Client: My target is an acyl carrier protein from Rothia: MSLDQLKELLASYLPQGSQDLDPFSSIFDAGLDSMGAFLLLDDLAAAGYQIEFTDFVAHPTLQFLREATA

The starting design is an antibody Fv: VH: EVQLVESGGGLVQPGGSLRLSCAASGFTSDDYSMNWVRQAPGKGLEWVSYIGRGGGKPYYADSVKGRFTISRDNAKNSLYLQMNSLRAEDTAVYYCARQKNILINGGGFDFFDYWGQGTLVTVSS VL: DIVMTQSPLSLPVTPGEPASISCRSSQSLSDEVLALFLDWYLQKPGQSPQLLIYLASTRASGVPDRFSGSGSGTDFTLKISRVEAEDVGVYYCMQMSRGITFGQGTRLEIK

Computed backbone of the complex, before any changes:
């Protein structure tokens, strides 16, 4: 998935939206909460992308998600 | 100073509908994830529904999925639970709860820091 | 779905004595970040639940030092070093790592 596709997916999880989200900064610092992280990975699984929760928590960035959904 | 006040509970027949409200004061509710938690008479706590910050995606317990809808109105600083197709097992006190988020070492952690006083829903013939 | 199982369900205690409440999860919460998503709530008679412990071991504001939380993985414990009459109520653990689920509650009573 592209950064634009990932930002579109993330927009409803973040209090300030996703447009200014730096690809290398923690998405938790942008306001993703614990339920949001769980739901995000569930949405990605429904789209066919299996991402280990522990891997996302260790690297909680758009860059990691882009690599994991390539 | 933070207050959550639930309303809209009452007696309703099975198959009926009811809309619960939670009025928030002392904080901007849009800045917080919000939850409904219920407690059947003499029983324990059961989480019902979640809505994320900033118009975030809702999430539901399997027992209510498809029947209940959580929403918020930022202009009224209020949280709602639309309950349709009510069943006897939905009889409970319904609490709204504010979810506090804190960051530790870049990780997000959440807990329910404030609860309302609850509103009783009774589903009975 | 993670099931949280509390033990005991009923806990009669003499004032001044210690109390211990166990909470076990059906799946490991052993991810270092996720293990901290274990909270404890107290519901005093006739009241709403109130936060007691968050992050498995951190006391909420105004909670006395006699309360302590510990644990990781699947096993978590709430301890009260010396029970007082005001501690009466139902104690609930809650996990927030995969959805949100409560334990069944432990009713602490003075005998």
């Amino acid at each position: 998935m592209s950064l634009d596709q990932l930002k579109e997916l993330l927009a409803s999880y973040l209090p300030q939206g996703s447009q200014d989200l730096d690809p290398f900064s923690s998405i938790f610092d942008a306001g993703l909460d614990s339920m949001g992280a769980f739901l995000l990975l569930d949405d990605l699984a429904a789209a066919g992308y299996q991402i280990e929760f522990t891997d996302f928590v260790a690297h909680p960035t758009l860059q990691f998600l882009r690599e994991a959904t390539a | 100073e933070v207050q959550l006040v639930e309303s809209g509970g009452g007696l309703v027949q099975p198959g009926g509908s009811l809309r619960l409200s939670c009025a928030a004061s002392g904080f901007t509710s849009d800045d917080y994830s919000m939850n409904w938690v219920r407690q059947a008479p003499g029983k324990g706590l059961e989480w019902v529904s979640y809505i994320g910050r900033g118009g975030g995606k809702p999430y539901y317990a399997d027992s209510v999925k498809g029947r209940f809808t959580i929403s918020r109105d930022n202009a009224k600083n209020s949280l709602y639970l639309q309950m349709n197709s009510l069943r006897a097992e939905d009889t409970a006190v319904y609490y709204c709860a504010r979810q506090k988020n804190i960051l530790i070492n870049g990780g997000g952690f959440d807990f329910f820091d404030y609860w309302g006083q609850g509103t009783l829903v009774t589903v009975s013939s | 779905d993670i099931v949280m199982t509390q033990s005991p369900l009923s806990l009669p205690v003499t004032p001044g004595e210690p109390a211990s409440i166990s909470c076990r999860s059906s799946q490991s919460l052993s991810d270092e970040v996720l293990a901290l998503f274990l909270d404890w709530y107290l519901q005093k008679p006739g009241q709403s639940p109130q936060l007691l412990i968050y992050l498995a071991s951190t006391r909420a504001s105004g909670v006395p030092d006699r309360f302590s939380g510990s644990g990781s993985g699947t096993d978590f414990t709430l301890k009260i070093s010396r029970v007082e009459a005001e501690d009466v109520g139902v104690y609930y653990c809650m996990q927030m790592s995969r959805g949100i689920t409560f334990g069944q509650g432990t009713r602490l009573e003075i005998k």

How does it sit?

Consultant: Target D33, S34 and M35 lie at the center. I number each chain sequentially and mark antibody residues HC or LC, so unmarked residues are the target's. HC S33, HC Y50 and HC Q99 hydrogen-bond to D33, while HC D110 bonds to S34 despite lying near the like charge of D33. HC Y50, HC Y59 and LC I100 surround M35. Farther out, HC K57 forms a salt bridge with D43, and LC CDR1 reaches F53 and V57. The structures are all models, so every effect on binding is a prediction.

Client: What does LC G99F do?

Consultant: This CDR3 glycine only grazes M35 and F38. Predicted affinity is essentially unchanged. The new ring rests on F38, but apparently adds little, and the parent sequence stays.

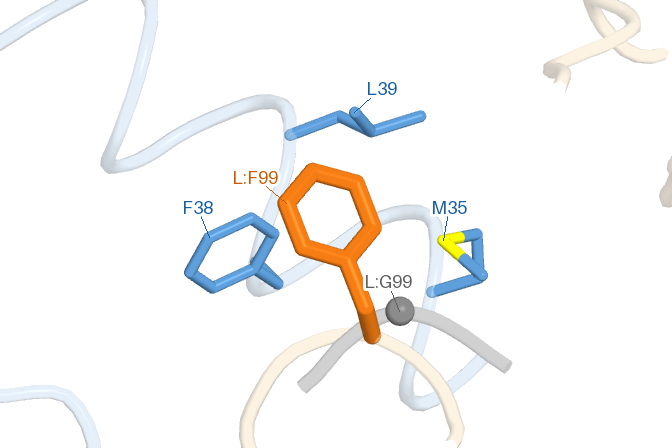
LC G99F near target M35, F38 and L39, with the old side chain gray, the new one orange and the target blue. Each close-up shows one of several predicted models, with close polar atoms joined by dashes; the text goes by what most predictions agree on, which may be fewer bonds.

Client: And LC D31V?

Consultant: The aspartate, in CDR1, just brushes T54. The candidate is predicted to bind more tightly and becomes the parent sequence. Valine packs against T54 and V57. LC V33 and LC L34 lose their contacts, but LC F37 picks up V57, and LC S97 and LC R98 reach F53. This largely nonpolar patch probably prefers valine to a charge that needs water around it.

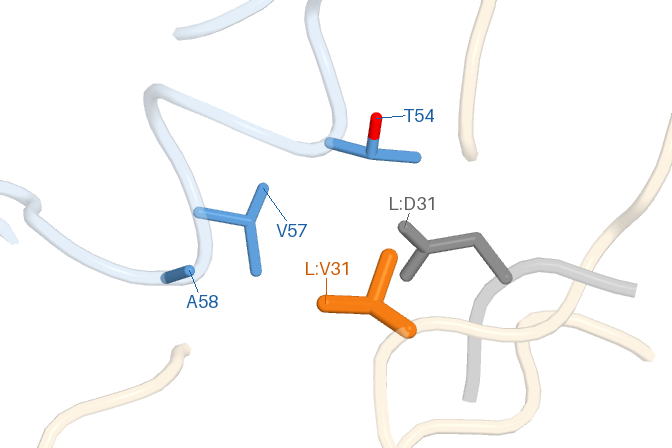
LC D31V with target T54, V57 and A58.

Client: What about HC G55S?

Consultant: That CDR2 glycine makes no lasting contact with the target. The predicted effect is neutral. Serine finds no partner either, which likely explains it, and we keep glycine.

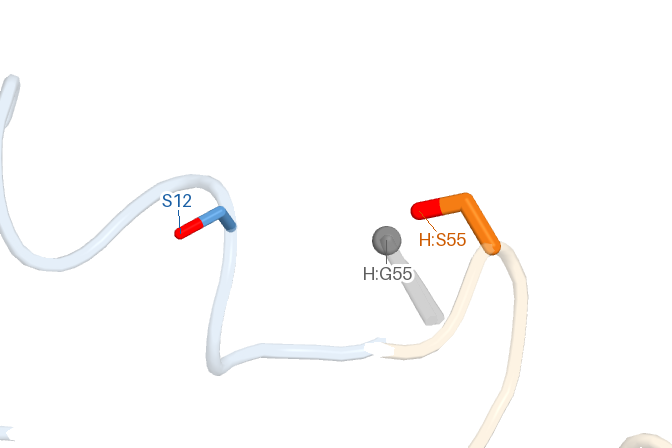
HC G55S with target S12.

Client: How does LC M96L fare?

Consultant: The CDR3 methionine hardly meets S34. The mutation is computed to be unfavorable and is dropped. Leucine packs on S34, and the HC G108 backbone gains a hydrogen bond to it, so the contacts do not account for the decline.

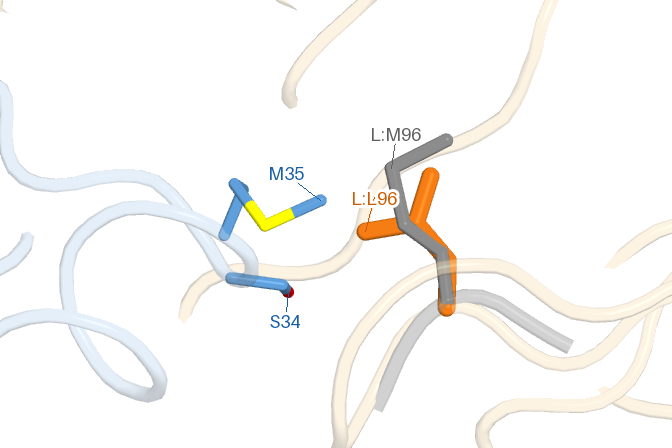
LC M96L with target S34 and M35.

Client: What happens with HC R53Q/N101R?

Consultant: HC R53, in CDR2, lies against G31 and bonds to its backbone. HC N101, in CDR3, only skims L32 and D33. Predicted affinity is higher, and both mutations enter the parent sequence. HC Q53 rests on P15, while HC R101 takes over the packing on G31, touches D33 and hydrogen-bonds to the F28 backbone. A long polar side chain may suit this loop's exposed backbone, though neither mutation can be credited alone.

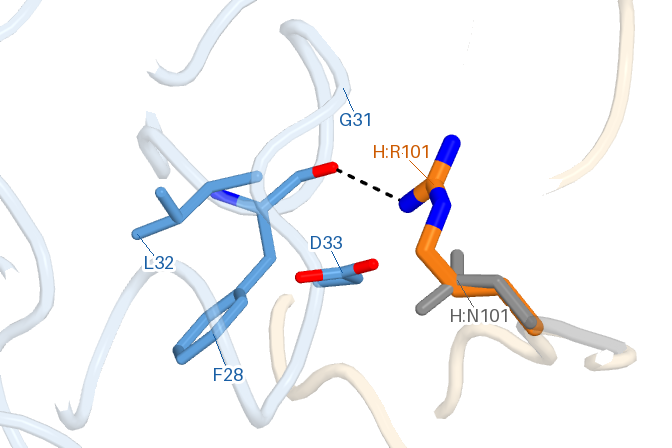
HC N101R with target F28, G31, L32 and D33.

Client: And LC G99N?

Consultant: The glycine is still at the fringe of M35 and F38. This candidate is predicted to bind more weakly, so glycine remains. Asparagine makes no more contact than glycine did, and may bring a polar group near greasy side chains without giving it a partner.

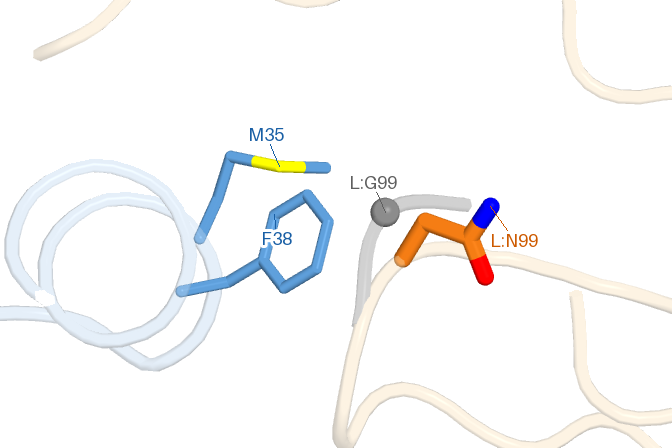
LC G99N with target M35 and F38.

Client: What does HC R101Q do?

Consultant: The arginine bonds to the F28 backbone and lies along G31 and D33. Predicted affinity holds level, and the parent sequence keeps arginine. Glutamine bonds to the L32 backbone instead. HC F109 gains V57, while HC K57 loses its salt bridge and HC D110 its packing on D33. I infer that a positive charge is dispensable here when another donor can reach the backbone.

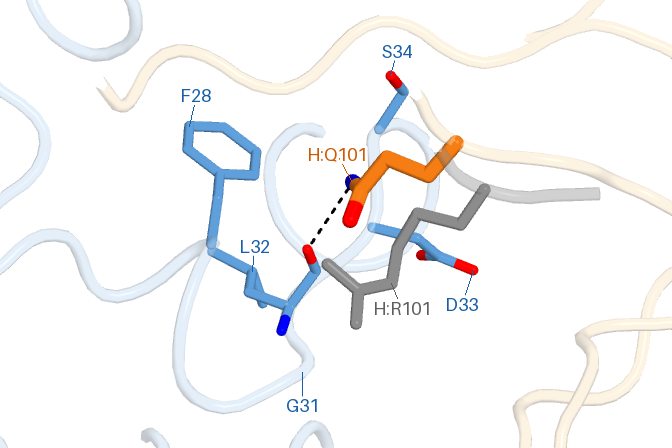
HC R101Q with target F28, G31, L32, D33 and S34.

Client: What about HC Q99R?

Consultant: This CDR3 glutamine is one of the hydrogen-bond partners of D33. The predicted effect is strongly negative, and the mutation is rejected. The model cannot place the complex reliably, so new contacts are unknown. Arginine complements aspartate in charge, but may be too long for this crowded site.

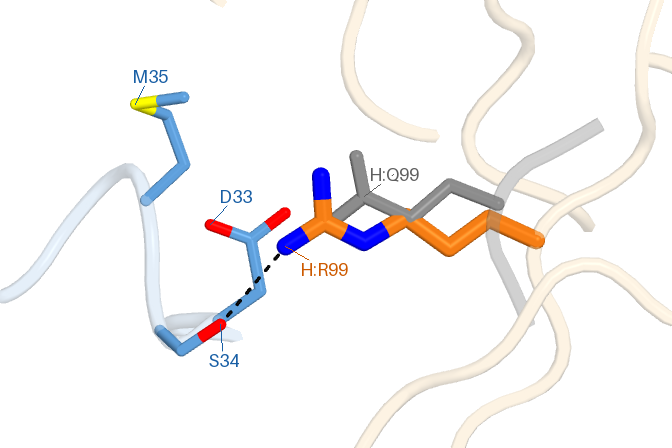
HC Q99R with target D33, S34 and M35.

Client: And LC F37M?

Consultant: The CDR1 phenylalanine sits against F53 and V57. Predicted affinity is much lower, so it stays. Methionine makes only glancing contact with S34 and F53, suggesting that a flexible chain cannot fill the space of a broad, rigid ring.

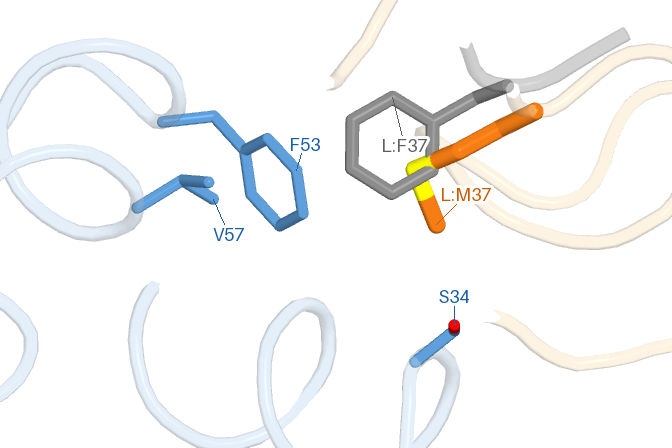
LC F37M with target S34, F53 and V57.

Client: How does HC G107V fare?

Consultant: This CDR3 glycine lightly brushes F28. The mutation is predicted to stabilize the complex and joins the parent sequence. Valine packs on V57, probably extending the nonpolar cover that LC V31 and LC F37 provide there.

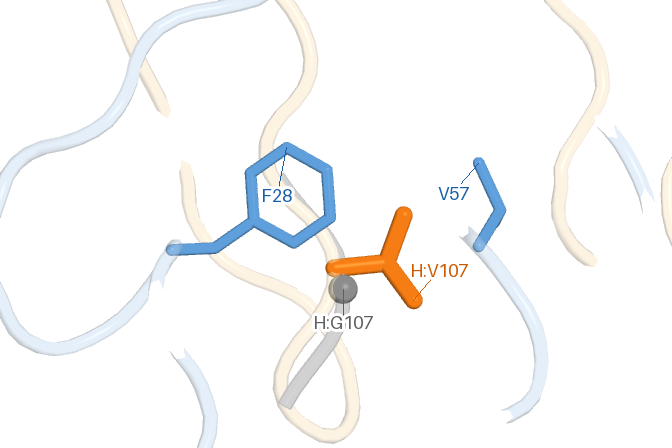
HC G107V with target F28 and V57.

Client: What of HC L103Y/LC V31P?

Consultant: The CDR3 leucine rests on F28 and D29, and the valine spans F53, T54 and V57. The pair is computed to be unfavorable and is left out. Tyrosine packs on F28 and bonds to its backbone, while HC R101 switches its bond to G31. Proline keeps only T54. LC F37 also loses V57, though LC V33 gains it. Thinner cover of that patch may contribute, but the two effects cannot be separated.

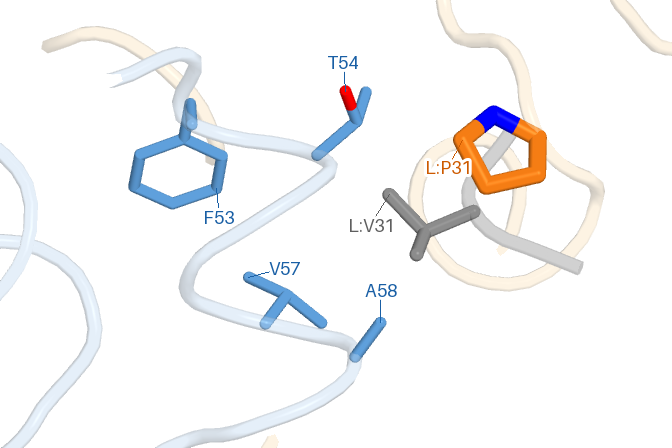
LC V31P with target F53, T54, V57 and A58.

Client: And HC Y59F/G108L?

Consultant: The CDR2 tyrosine lies across M35, F38 and L39, while the CDR3 glycine just grazes F28 and S34. This candidate is predicted to bind far more weakly, and neither mutation is kept. Phenylalanine retains the tyrosine's partners, and leucine presses on F28, D33 and S34. However, HC V107 leaves V57, HC W47 leaves M35, and HC G106 loses a backbone bond to S26. Leucine may displace the loop, although the missing hydroxyl could also matter.

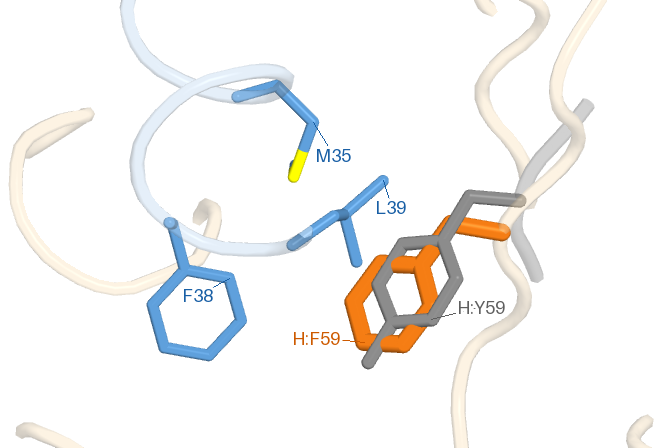
HC Y59F with target M35, F38 and L39.

Client: What does HC F109T do?

Consultant: This CDR3 ring has only marginal contact with S34. The mutation is predicted to destabilize the complex, so phenylalanine stays. Threonine has no steady partner, HC D110 loses its packing on S34, and LC V31 loses T54. The ring may be supporting its neighbors.

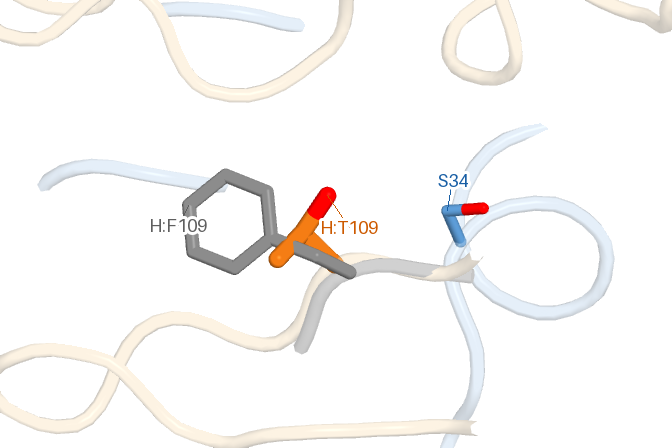
HC F109T with target S34.

Client: What about LC M96L in the current parent sequence?

Consultant: The methionine now packs on S34 and bonds to it through its backbone. This time predicted affinity is about the same, and methionine is retained. Leucine touches S34 and M35 without that bond. HC G108 gains a bond to S34 and LC V31 reaches A58, while HC W47 loses M35. These exchanges may cancel, and the effect seems to depend on the surrounding sequence.

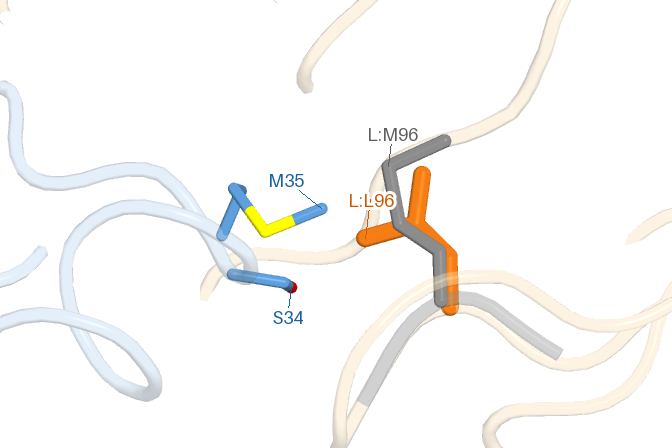
LC M96L with target S34 and M35.

Client: And LC G99V?

Consultant: Glycine again scarcely touches M35 and F38. The predicted effect is negative, and the parent sequence stands. Valine reaches F38, but HC Y59 comes off M35. Since the larger phenylalanine is tolerated in the starting design, size alone is an unlikely explanation.

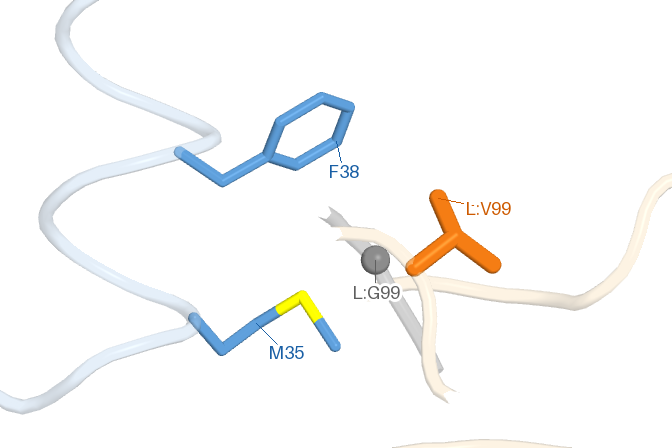
LC G99V with target M35 and F38.

Client: How does HC R101V/G108P fare?

Consultant: Arginine holds the F28 backbone and touches G31 and D33, and glycine sits lightly by F28 and S34. The pair is computed to be highly unfavorable and is discarded. Valine touches only D33. Proline packs on F28 and D33 and makes a backbone bond to S34, while the HC G106 bond to S26 disappears. Losing the donor at HC 101, stiffening the loop, or both could be responsible.

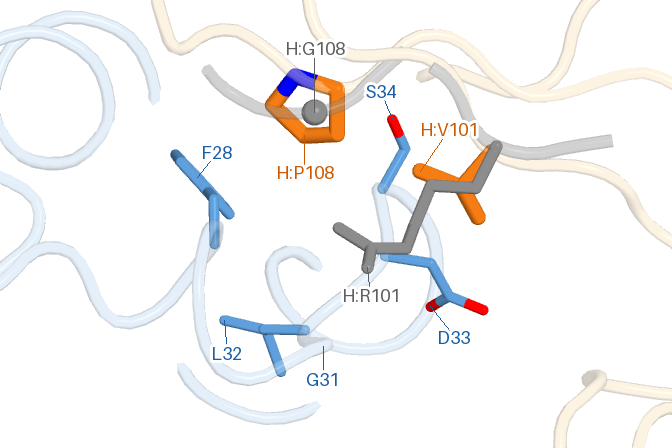
HC R101V/G108P with target F28, G31, L32, D33 and S34.

Client: What about HC G108N alone?

Consultant: The glycine has just its faint contacts with F28 and S34. The mutation is predicted to leave stability much as it is, so we keep glycine. Asparagine packs on F28 and D33 and bonds to S34, and HC R101 gains a bond to the L32 backbone. Losses may offset this, including HC G106 at S26 and LC F37 at V57. The position can evidently take a modest polar side chain.

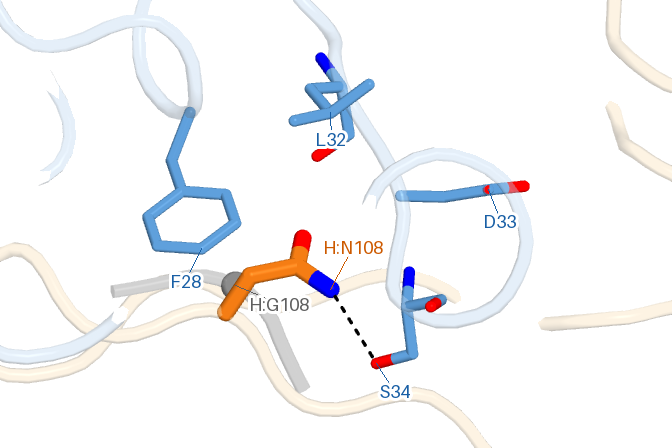
HC G108N with target F28, L32, D33 and S34.

Client: And HC G108H/LC G99D?

Consultant: Both glycines barely reach the target, the first at F28 and S34, the second at M35 and F38. Predicted affinity is far lower, and neither mutation is adopted. No dependable binding arrangement emerges. Histidine might crowd the loop, or aspartate might put charge beside nonpolar residues, but I cannot tell which matters.

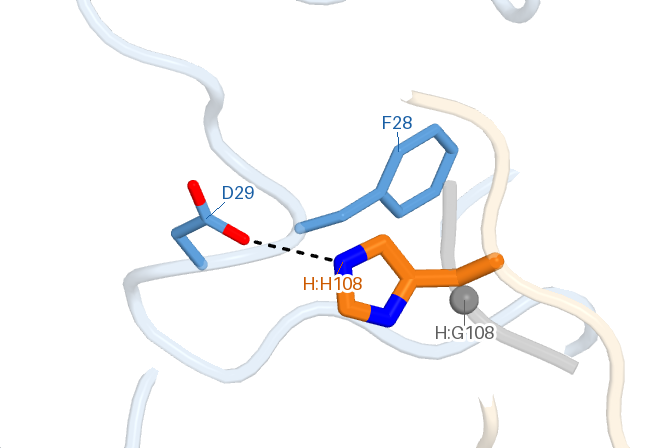
HC G108H with target F28 and D29.

Client: Which design comes out best overall?

Consultant: The one carrying LC D31V and HC R53Q/N101R/G107V: VH: EVQLVESGGGLVQPGGSLRLSCAASGFTSDDYSMNWVRQAPGKGLEWVSYIGQGGGKPYYADSVKGRFTISRDNAKNSLYLQMNSLRAEDTAVYYCARQKRILINGVGFDFFDYWGQGTLVTVSS VL: DIVMTQSPLSLPVTPGEPASISCRSSQSLSVEVLALFLDWYLQKPGQSPQLLIYLASTRASGVPDRFSGSGSGTDFTLKISRVEAEDVGVYYCMQMSRGITFGQGTRLEIK

It is predicted to bind much more tightly than the starting design, and its interface is modeled with confidence.

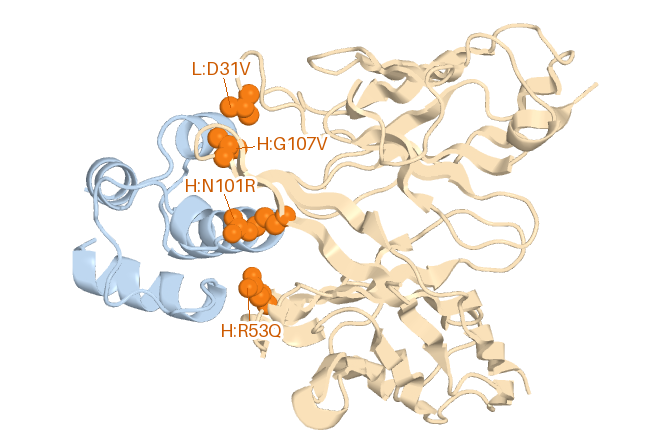
The final complex, with the target pale blue, the antibody pale orange and the mutated side chains as orange spheres.

Client: So what does this target want from a binder?

Consultant: The predictions favor a polar center with nonpolar packing around it. D33 takes hydrogen bonds from HC S33, HC Y50 and HC Q99, and S34 from HC D110 and the LC M96 backbone. M35, F38 and L39 lie under a mostly aromatic and aliphatic set: HC W47, HC Y50, HC Y59 and LC I100, along with LC R98.

The clearest predicted gains from single mutations come around F53, T54 and V57, with valines at LC 31 and HC 107 flanking the ring of LC F37. The backbone from F28 to L32 appears to suit a long hydrogen-bond donor at HC 101, either arginine or glutamine.

The models argue against arginine at HC 99 and against replacing the rings of LC F37 or HC F109 with methionine or threonine, respectively. Nothing tried improves on glycine at LC 99 or HC 108. Leucine, proline and histidine at HC 108 are suspect, though each appears only alongside another mutation. An added contact often comes with a loss elsewhere, so judge each mutation across the whole interface.